# A minibinder against an iron-containing alcohol dehydrogenase

The starting design was a 63-residue helical minibinder aimed at an iron-containing alcohol dehydrogenase from Lactobacillales, possibly a single domain of the enzyme. All structures and outcomes here were computed, so they are forecasts of binding and not measurements.

Target sequence: MEHDYNGHFAHSFYYGVTVLPQGERHLHGEIVSYGVLIVLQLAKEYDELKEIRDFMISVGLPTSLEALEIESDEDLKTVLDKAFTLDHIQTSPFEINRQMVEDAIQEVEKLNQ

Starting binder sequence: MSETEEILEELIEKFFKSEGEDMDDVLIAVIRFARENGVSLDEAREAVKNIYEKARKLREKNQ

The two are predicted to dock like this:
Amino acid sequence: MEHDYNGHFAHSFYYGVTVLPQGERHLHGEIVSYGVLIVLQLAKEYDELKEIRDFMISVGLPTSLEALEIESDEDLKTVLDKAFTLDHIQTSPFEINRQMVEDAIQEVEKLNQ
Amino acid sequence: MSETEEILEELIEKFFKSEGEDMDDVLIAVIRFARENGVSLDEAREAVKNIYEKARKLREKNQ
């Protein structure tokens, strides 16, 4: 794959969400779709992020942490703690760290304001 | 149903059912597949909506 974005992190985010009890209430594609927005933000692919987000909204996929029932700092911490223990981060085409992901999530969440 | 539509629906179902390997950008793949095979974006949205709604109803039924 010649893509510059870290698609593997979308699955790391998914696995992190499944640690939460409320994670079981969401479909795989619901969670991974949000993870794709994080990845596109990290890759600075802003035009594609907008296109994907618009498509997600048009079909009813969740585009916010609130829609995924990740509503507290503690829940998000739990998700990211798990996500950063996974092998998927180590196979990424570029290095990412927790602060970069936290910043990217904040930027994605600003689109909901 | 054409073979193209059948393949699209299978891709969408794998996306919602946690099936399929290395599907990190499946949503992007659905949009690209539709464009490459003459499926309008509106038709792709409708297919995703229909399959997504079925998946949600099945989840609610099991609660």

The binder's second and third helices laid Leu27, Ile31, Leu41, Arg45 and Val48 against target Phe55, with Ile52 and Val59 extending that nonpolar surface. Binder Arg32 and Arg35 formed salt bridges with target Glu48 and Glu51. Further along the third helix, Tyr52 and Arg59 reached target Leu27 and Glu30. From the first helix, Phe15 and Phe16 met target Gly29 and Leu61, respectively, while the following loop touched target His11 and His28.

## Trial 1: R45Y

Introduced into the starting design, R45Y was a large setback for predicted binding. Arg45, in the binder's third helix, had lain against target Phe55 and Val59 and hydrogen-bonded to Ser58. The variant could not be placed reliably on the target. A rigid ring probably cannot copy the way arginine runs along a nonpolar surface and still delivers a polar tip.

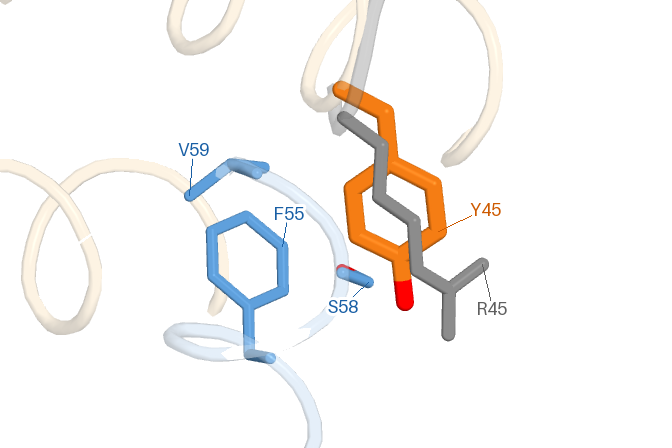
R45Y laid onto the earlier design's pose near target Phe55, Ser58 and Val59, with the old side chain gray, the new one orange and target residues blue. Only one of the repeated predictions is pictured each time, with dashes for its possible hydrogen bonds; a bond that most other predictions lack is treated as absent in the text.

## Trial 2: Y52F

In the Y52F variant, the binder's modelled hold on the target was much weaker. Tyr52, in the third helix, had nestled among target Leu27, Glu30, Val59, Gly60 and Leu61, hydrogen-bonding to Glu30 and the Gly60 backbone. Phenylalanine keeps the ring but lacks the hydroxyl, and no dependable binding pose emerged. The ring alone was apparently insufficient at this partly polar site.

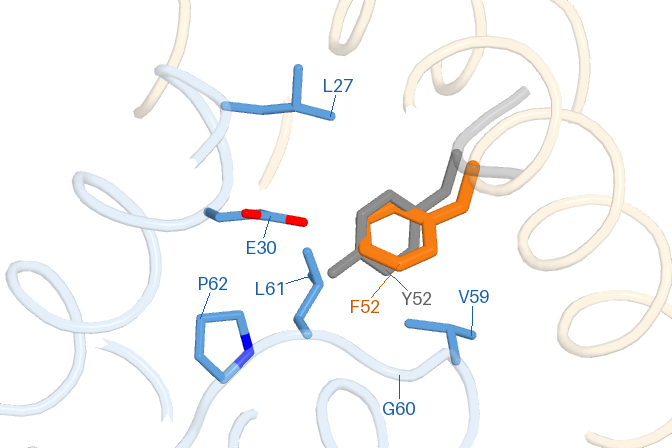
Y52F among target Leu27, Glu30, Val59, Gly60 and Leu61.

## Trial 3: L27V

With L27V, the binder was predicted to far outperform the starting design. In the second helix, Leu27 had touched target Ile52, Phe55 and Met56, and the shorter valine kept Ile52 and Phe55. In the binder's loop, Met23 gained contact with target His11, and Asp25 with Val32 and the Ser33 backbone. Some contacts disappeared, including the salt bridge from binder Arg32 to target Glu48. A smaller side chain may have let the binder settle differently. L27V was carried forward.

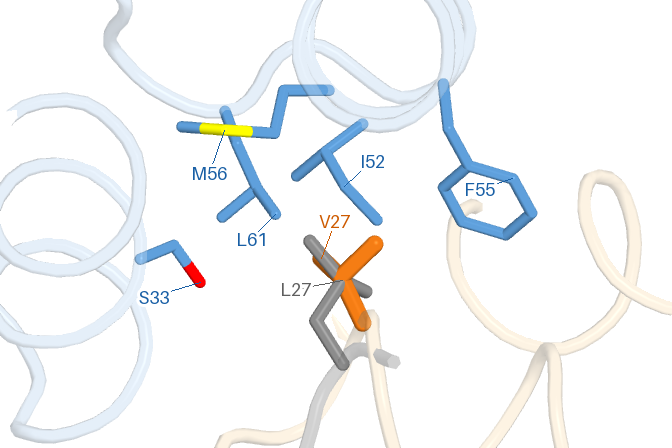
L27V beside target Ile52, Phe55 and Met56.

## Trial 4: F16L

Where F16L was made, computed affinity fell sharply. Phe16, in the first helix, had rested on target Gly29 and Leu61, with a backbone hydrogen bond to Gly29. The leucine variant had no well-defined position on the target. Leucine is also nonpolar, so the broad, flat shape of the ring was probably what mattered.

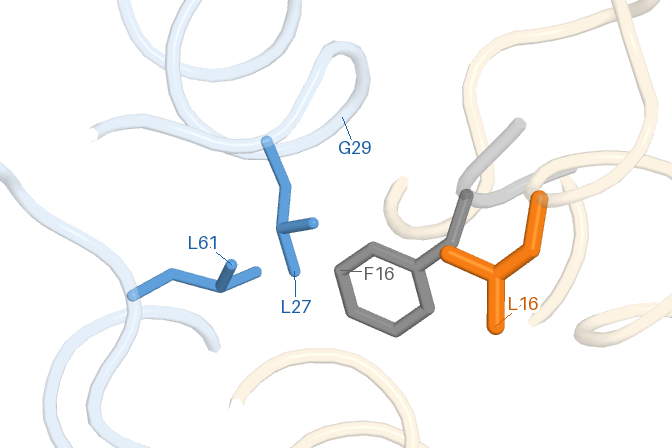
F16L near target Leu27, Gly29 and Leu61.

## Trial 5: Y52Q

With Y52Q in place, the modelled binder plausibly bound the target far worse. Binder Tyr52 had been hydrogen-bonding to target Glu30 while lying against Leu27, Gly60 and Leu61. Glutamine can form hydrogen bonds but offers less reach and nonpolar surface, and its placement on the target was uncertain. Together with Y52F, this suggested that neither a ring nor a polar group could stand in for the whole tyrosine.

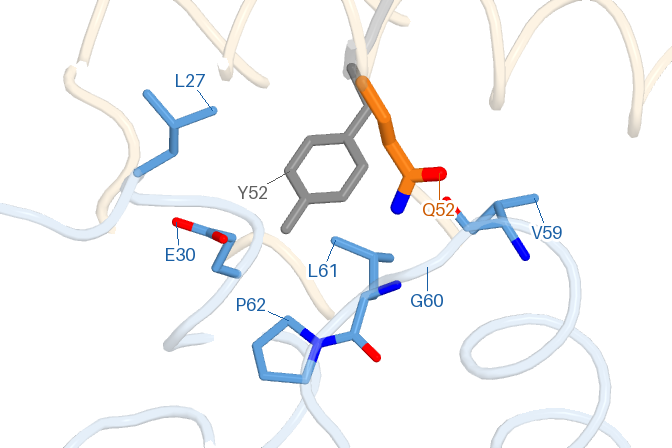
Y52Q laid onto the earlier design's pose near target Leu27, Glu30, Gly60 and Leu61.

## Trial 6: R59K

According to the prediction, R59K made the binder no better or worse at holding the target. Arg59, late in the third helix, had hydrogen-bonded to the backbone of target Glu24 and His26. Lysine kept the Glu24 bond and lay along Arg25, His26 and Leu27, so the new packing may have offset the lost bond. Arg59 was retained.

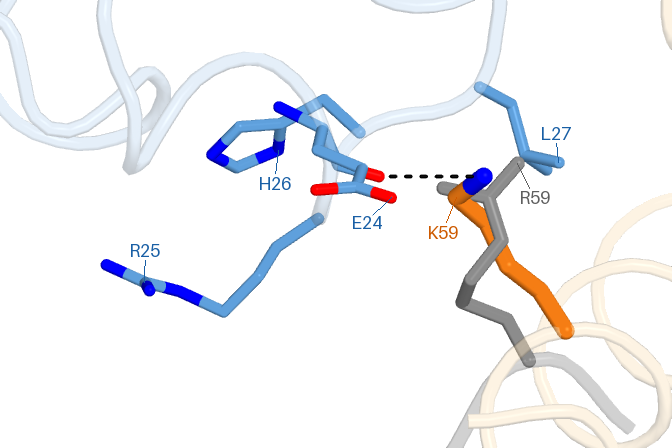
R59K alongside target Glu24, Arg25, His26 and Leu27.

## Trial 7: V27Q

V27Q was a major setback for computed binding. Binder Val27 had sat against target Ile52 and Phe55, and the glutamine variant yielded no trustworthy complex. A longer, polar side chain probably suits this greasy patch poorly, since its amide would shed water with few partners to bond to.

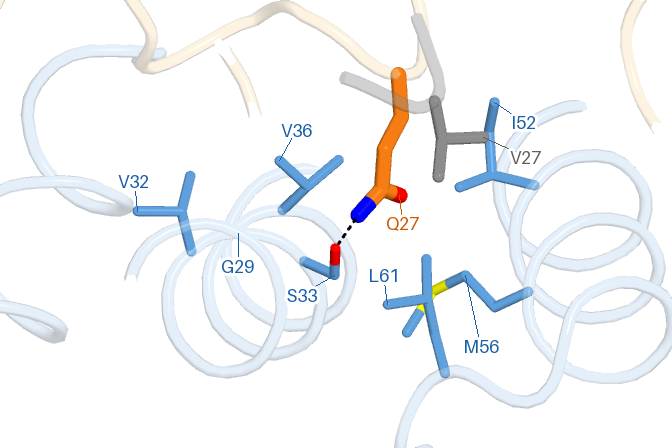
V27Q near target Ser33, Val36, Ile52 and Met56.

## Trial 8: V26D

In the V26D variant, the predicted hold on the target was stronger. Val26, in the loop just before the second helix, had only grazed target Gly29 and Ser33, whereas aspartate rested against Val36. Binder Phe15 gained packing with target Gly29 and Leu61 and a backbone hydrogen bond to Gly29. Meanwhile, binder Phe16 lost Gly29, and Asp25 lost Val32 and Ser33. Aspartate often stabilizes the start of a helix, so the benefit may have come from the binder's local shape. V26D joined L27V in the best design so far.

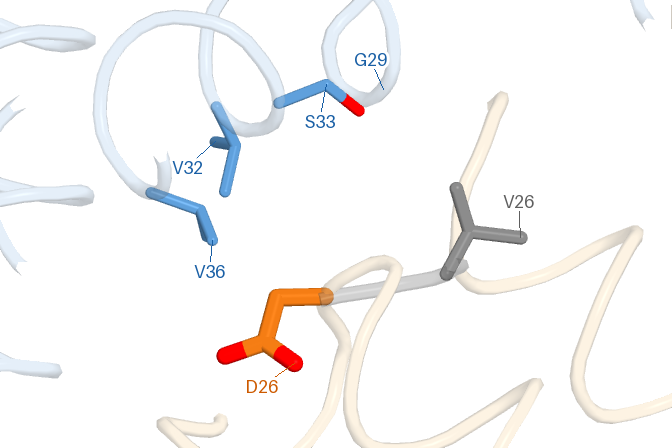
V26D near target Gly29, Ser33 and Val36.

## Trial 9: A55P

The A55P binder was predicted to fall well short of the best design so far. Ala55, in the third helix, had just brushed target Leu27. Proline made no lasting contact, although binder Ala44 newly touched target Phe55. Proline breaks a helix's hydrogen-bond pattern, and it probably distorted the stretch between binder Tyr52 and Arg59.

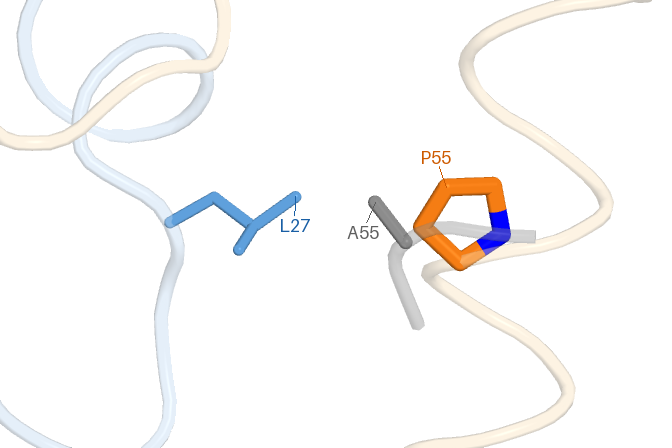
A55P next to target Leu27.

## Trial 10: K49E

With K49E, modelled affinity dropped steeply. Lys49, in the third helix, had leaned on target Val59, which glutamate scarcely reached. Lysine's long hydrocarbon stem likely served as a nonpolar contact. The reversed charge may also have hurt, although no salt bridge with the target was lost.

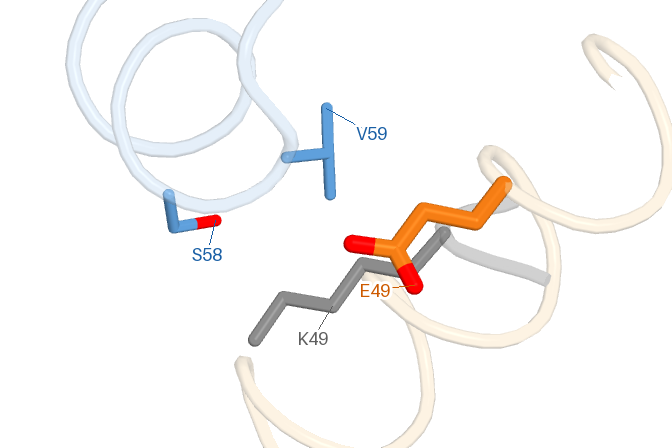
K49E beside target Ser58 and Val59.

## Trial 11: I31L

With I31L in place, the computed design plausibly bound the target better. Both side chains met target Phe55 from the binder's second helix, and binder Arg45 lost its own contact with that ring. The contacts did not explain the gain, though leucine's different branching or greater preference for helices may have helped. I31L was kept alongside L27V and V26D.

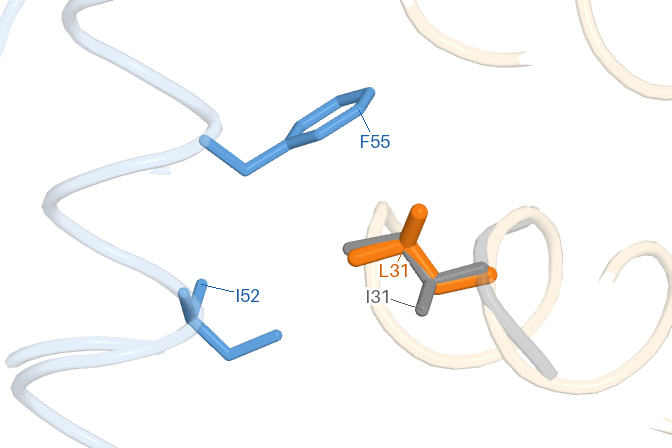
I31L near target Ile52 and Phe55.

## Trial 12: R32G

The prediction had R32G making the binder much worse at holding the target. Arg32, in the second helix, was by then only skimming target Met1 and Glu2, yet the glycine variant could not be positioned with any certainty. Such faint contacts hardly account for the loss. More likely, glycine's flexibility weakened the helix carrying binder Val27, Ile28 and Leu31.

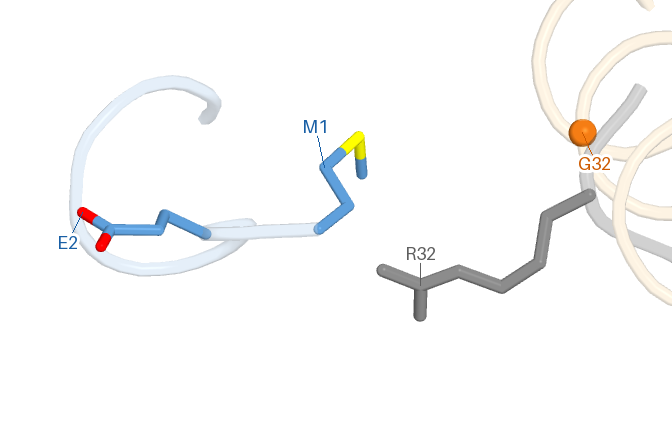
R32G laid onto the earlier design's pose near target Met1 and Glu2.

## Trial 13: F15Y

Introduced into this binder, F15Y was a heavy blow to predicted binding. Phe15, in the first helix, had covered target Gly29 and Leu61 and made backbone hydrogen bonds with His28 and Gly29. Tyrosine kept the packing and added a bond to the Gly29 backbone, but the His28 bond disappeared, as did binder Ser18's contact with His28. Accommodating the hydroxyl may have shifted this segment away from the histidine.

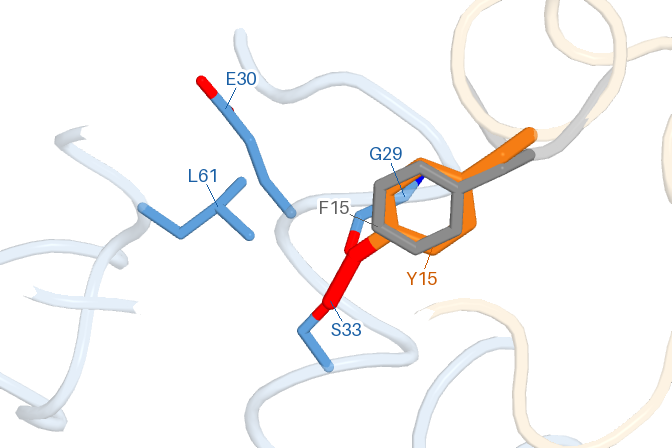
F15Y near target Gly29, Glu30, Ser33 and Leu61.

## Trial 14: R59Y

In the R59Y variant, the modelled hold on the target was essentially unchanged. Binder Arg59 had bonded to the backbone of target Glu24 and His26 and touched Leu27. Tyrosine kept the Glu24 bond and spread along Glu24 to Leu27, while binder Phe16 lost target Leu27 and Asp25 lost its bond to His11. With lysine also tolerated, this position seemed to need no particular charge. Arg59 stayed.

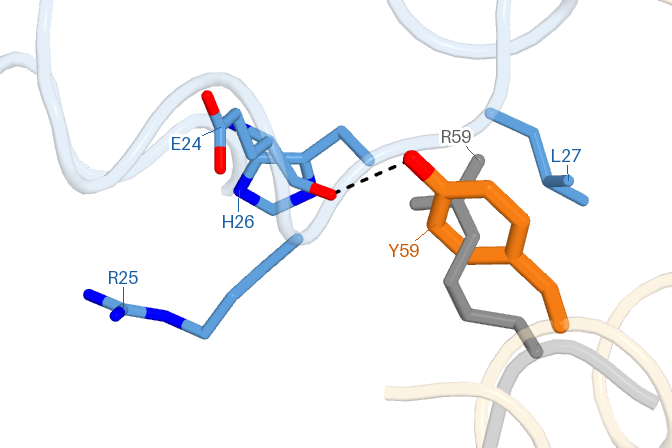
R59Y alongside target Glu24, Arg25, His26 and Leu27.

## Trial 15: F16Y

The F16Y binder was computed to underperform the best design so far by a wide margin. Tyrosine touched target Leu27 and Leu61 just as binder Phe16 had, and only binder Tyr52's contact with target Val59 was lost. That leaves the size of the drop largely unexplained. Taken with F16L, it suggested a site that favors an aromatic ring without a polar tip.

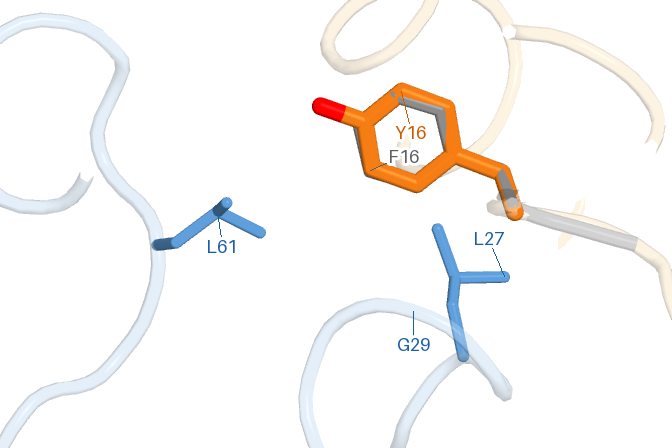
F16Y near target Leu27, Gly29 and Leu61.

## Trial 16: Y52L

Where Y52L was made, predicted affinity declined. Leucine still touched target Glu30 and Leu61 but gave up binder Tyr52's hydrogen bonds and its packing with Leu27, Val59 and Gly60. Binder Phe15 also lost target Leu61. Elsewhere in the binder, Phe16 reached target Gly29, Ala55 reached Leu27, and Arg56 bonded to the Gly60 backbone. This partial compensation may be why leucine cost less than phenylalanine or glutamine had in earlier designs.

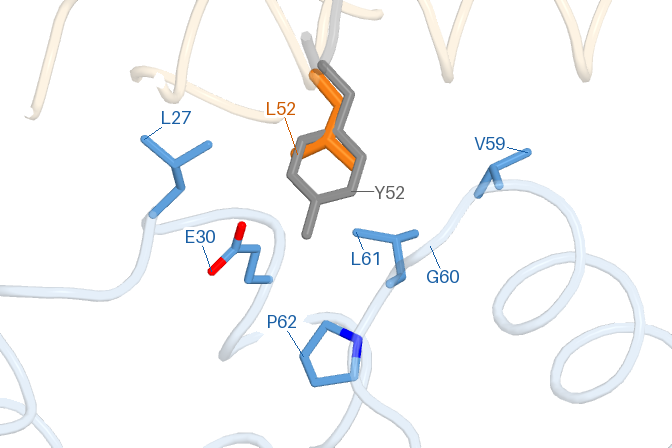
Y52L among target Leu27, Glu30, Val59, Gly60 and Leu61.

## The resulting design

The best design overall combined V26D, L27V and I31L, and it was predicted to bind far better than the starting design, with a confidently modelled interface.

Final binder sequence: MSETEEILEELIEKFFKSEGEDMDDDVIAVLRFARENGVSLDEAREAVKNIYEKARKLREKNQ

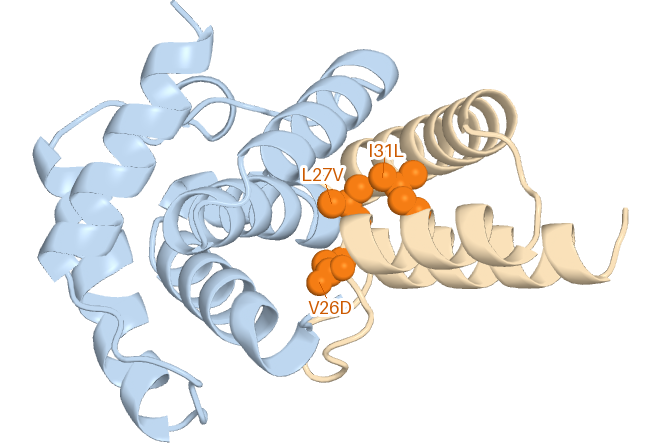
The final complex, with the target pale blue, the binder pale orange and the side chains changed by V26D, L27V and I31L as orange spheres.

## What the target wants from a binder

The predictions favored nonpolar side chains over target Val36, Ile52, Phe55 and Val59. Compact valine suited binder position 27 and leucine suited position 31, with aspartate at 26 leading into their helix. Binder Ile28, Leu41 and Val48 completed this surface but were not varied. Long-stemmed Arg45 and Lys49 were preferred against target Val59, with Arg45 also bonding to Ser58.

Around target Leu27, Gly29, Glu30 and Leu61, the predictions favored particular aromatics: phenylalanine at binder positions 15 and 16, and tyrosine at 52, where it both packed and hydrogen-bonded. Position 59 was more forgiving, accepting arginine, lysine or tyrosine, each able to bond to the target's Glu24 backbone.

The changes to avoid, on these predictions, were swaps between phenylalanine and tyrosine at binder positions 15, 16 and 52, and the non-aromatic replacements tried at 16 and 52. Glutamine at 27, tyrosine at 45 and glutamate at 49 also fared poorly. So did glycine or proline within the binding helices, even where the original side chain hardly met the target.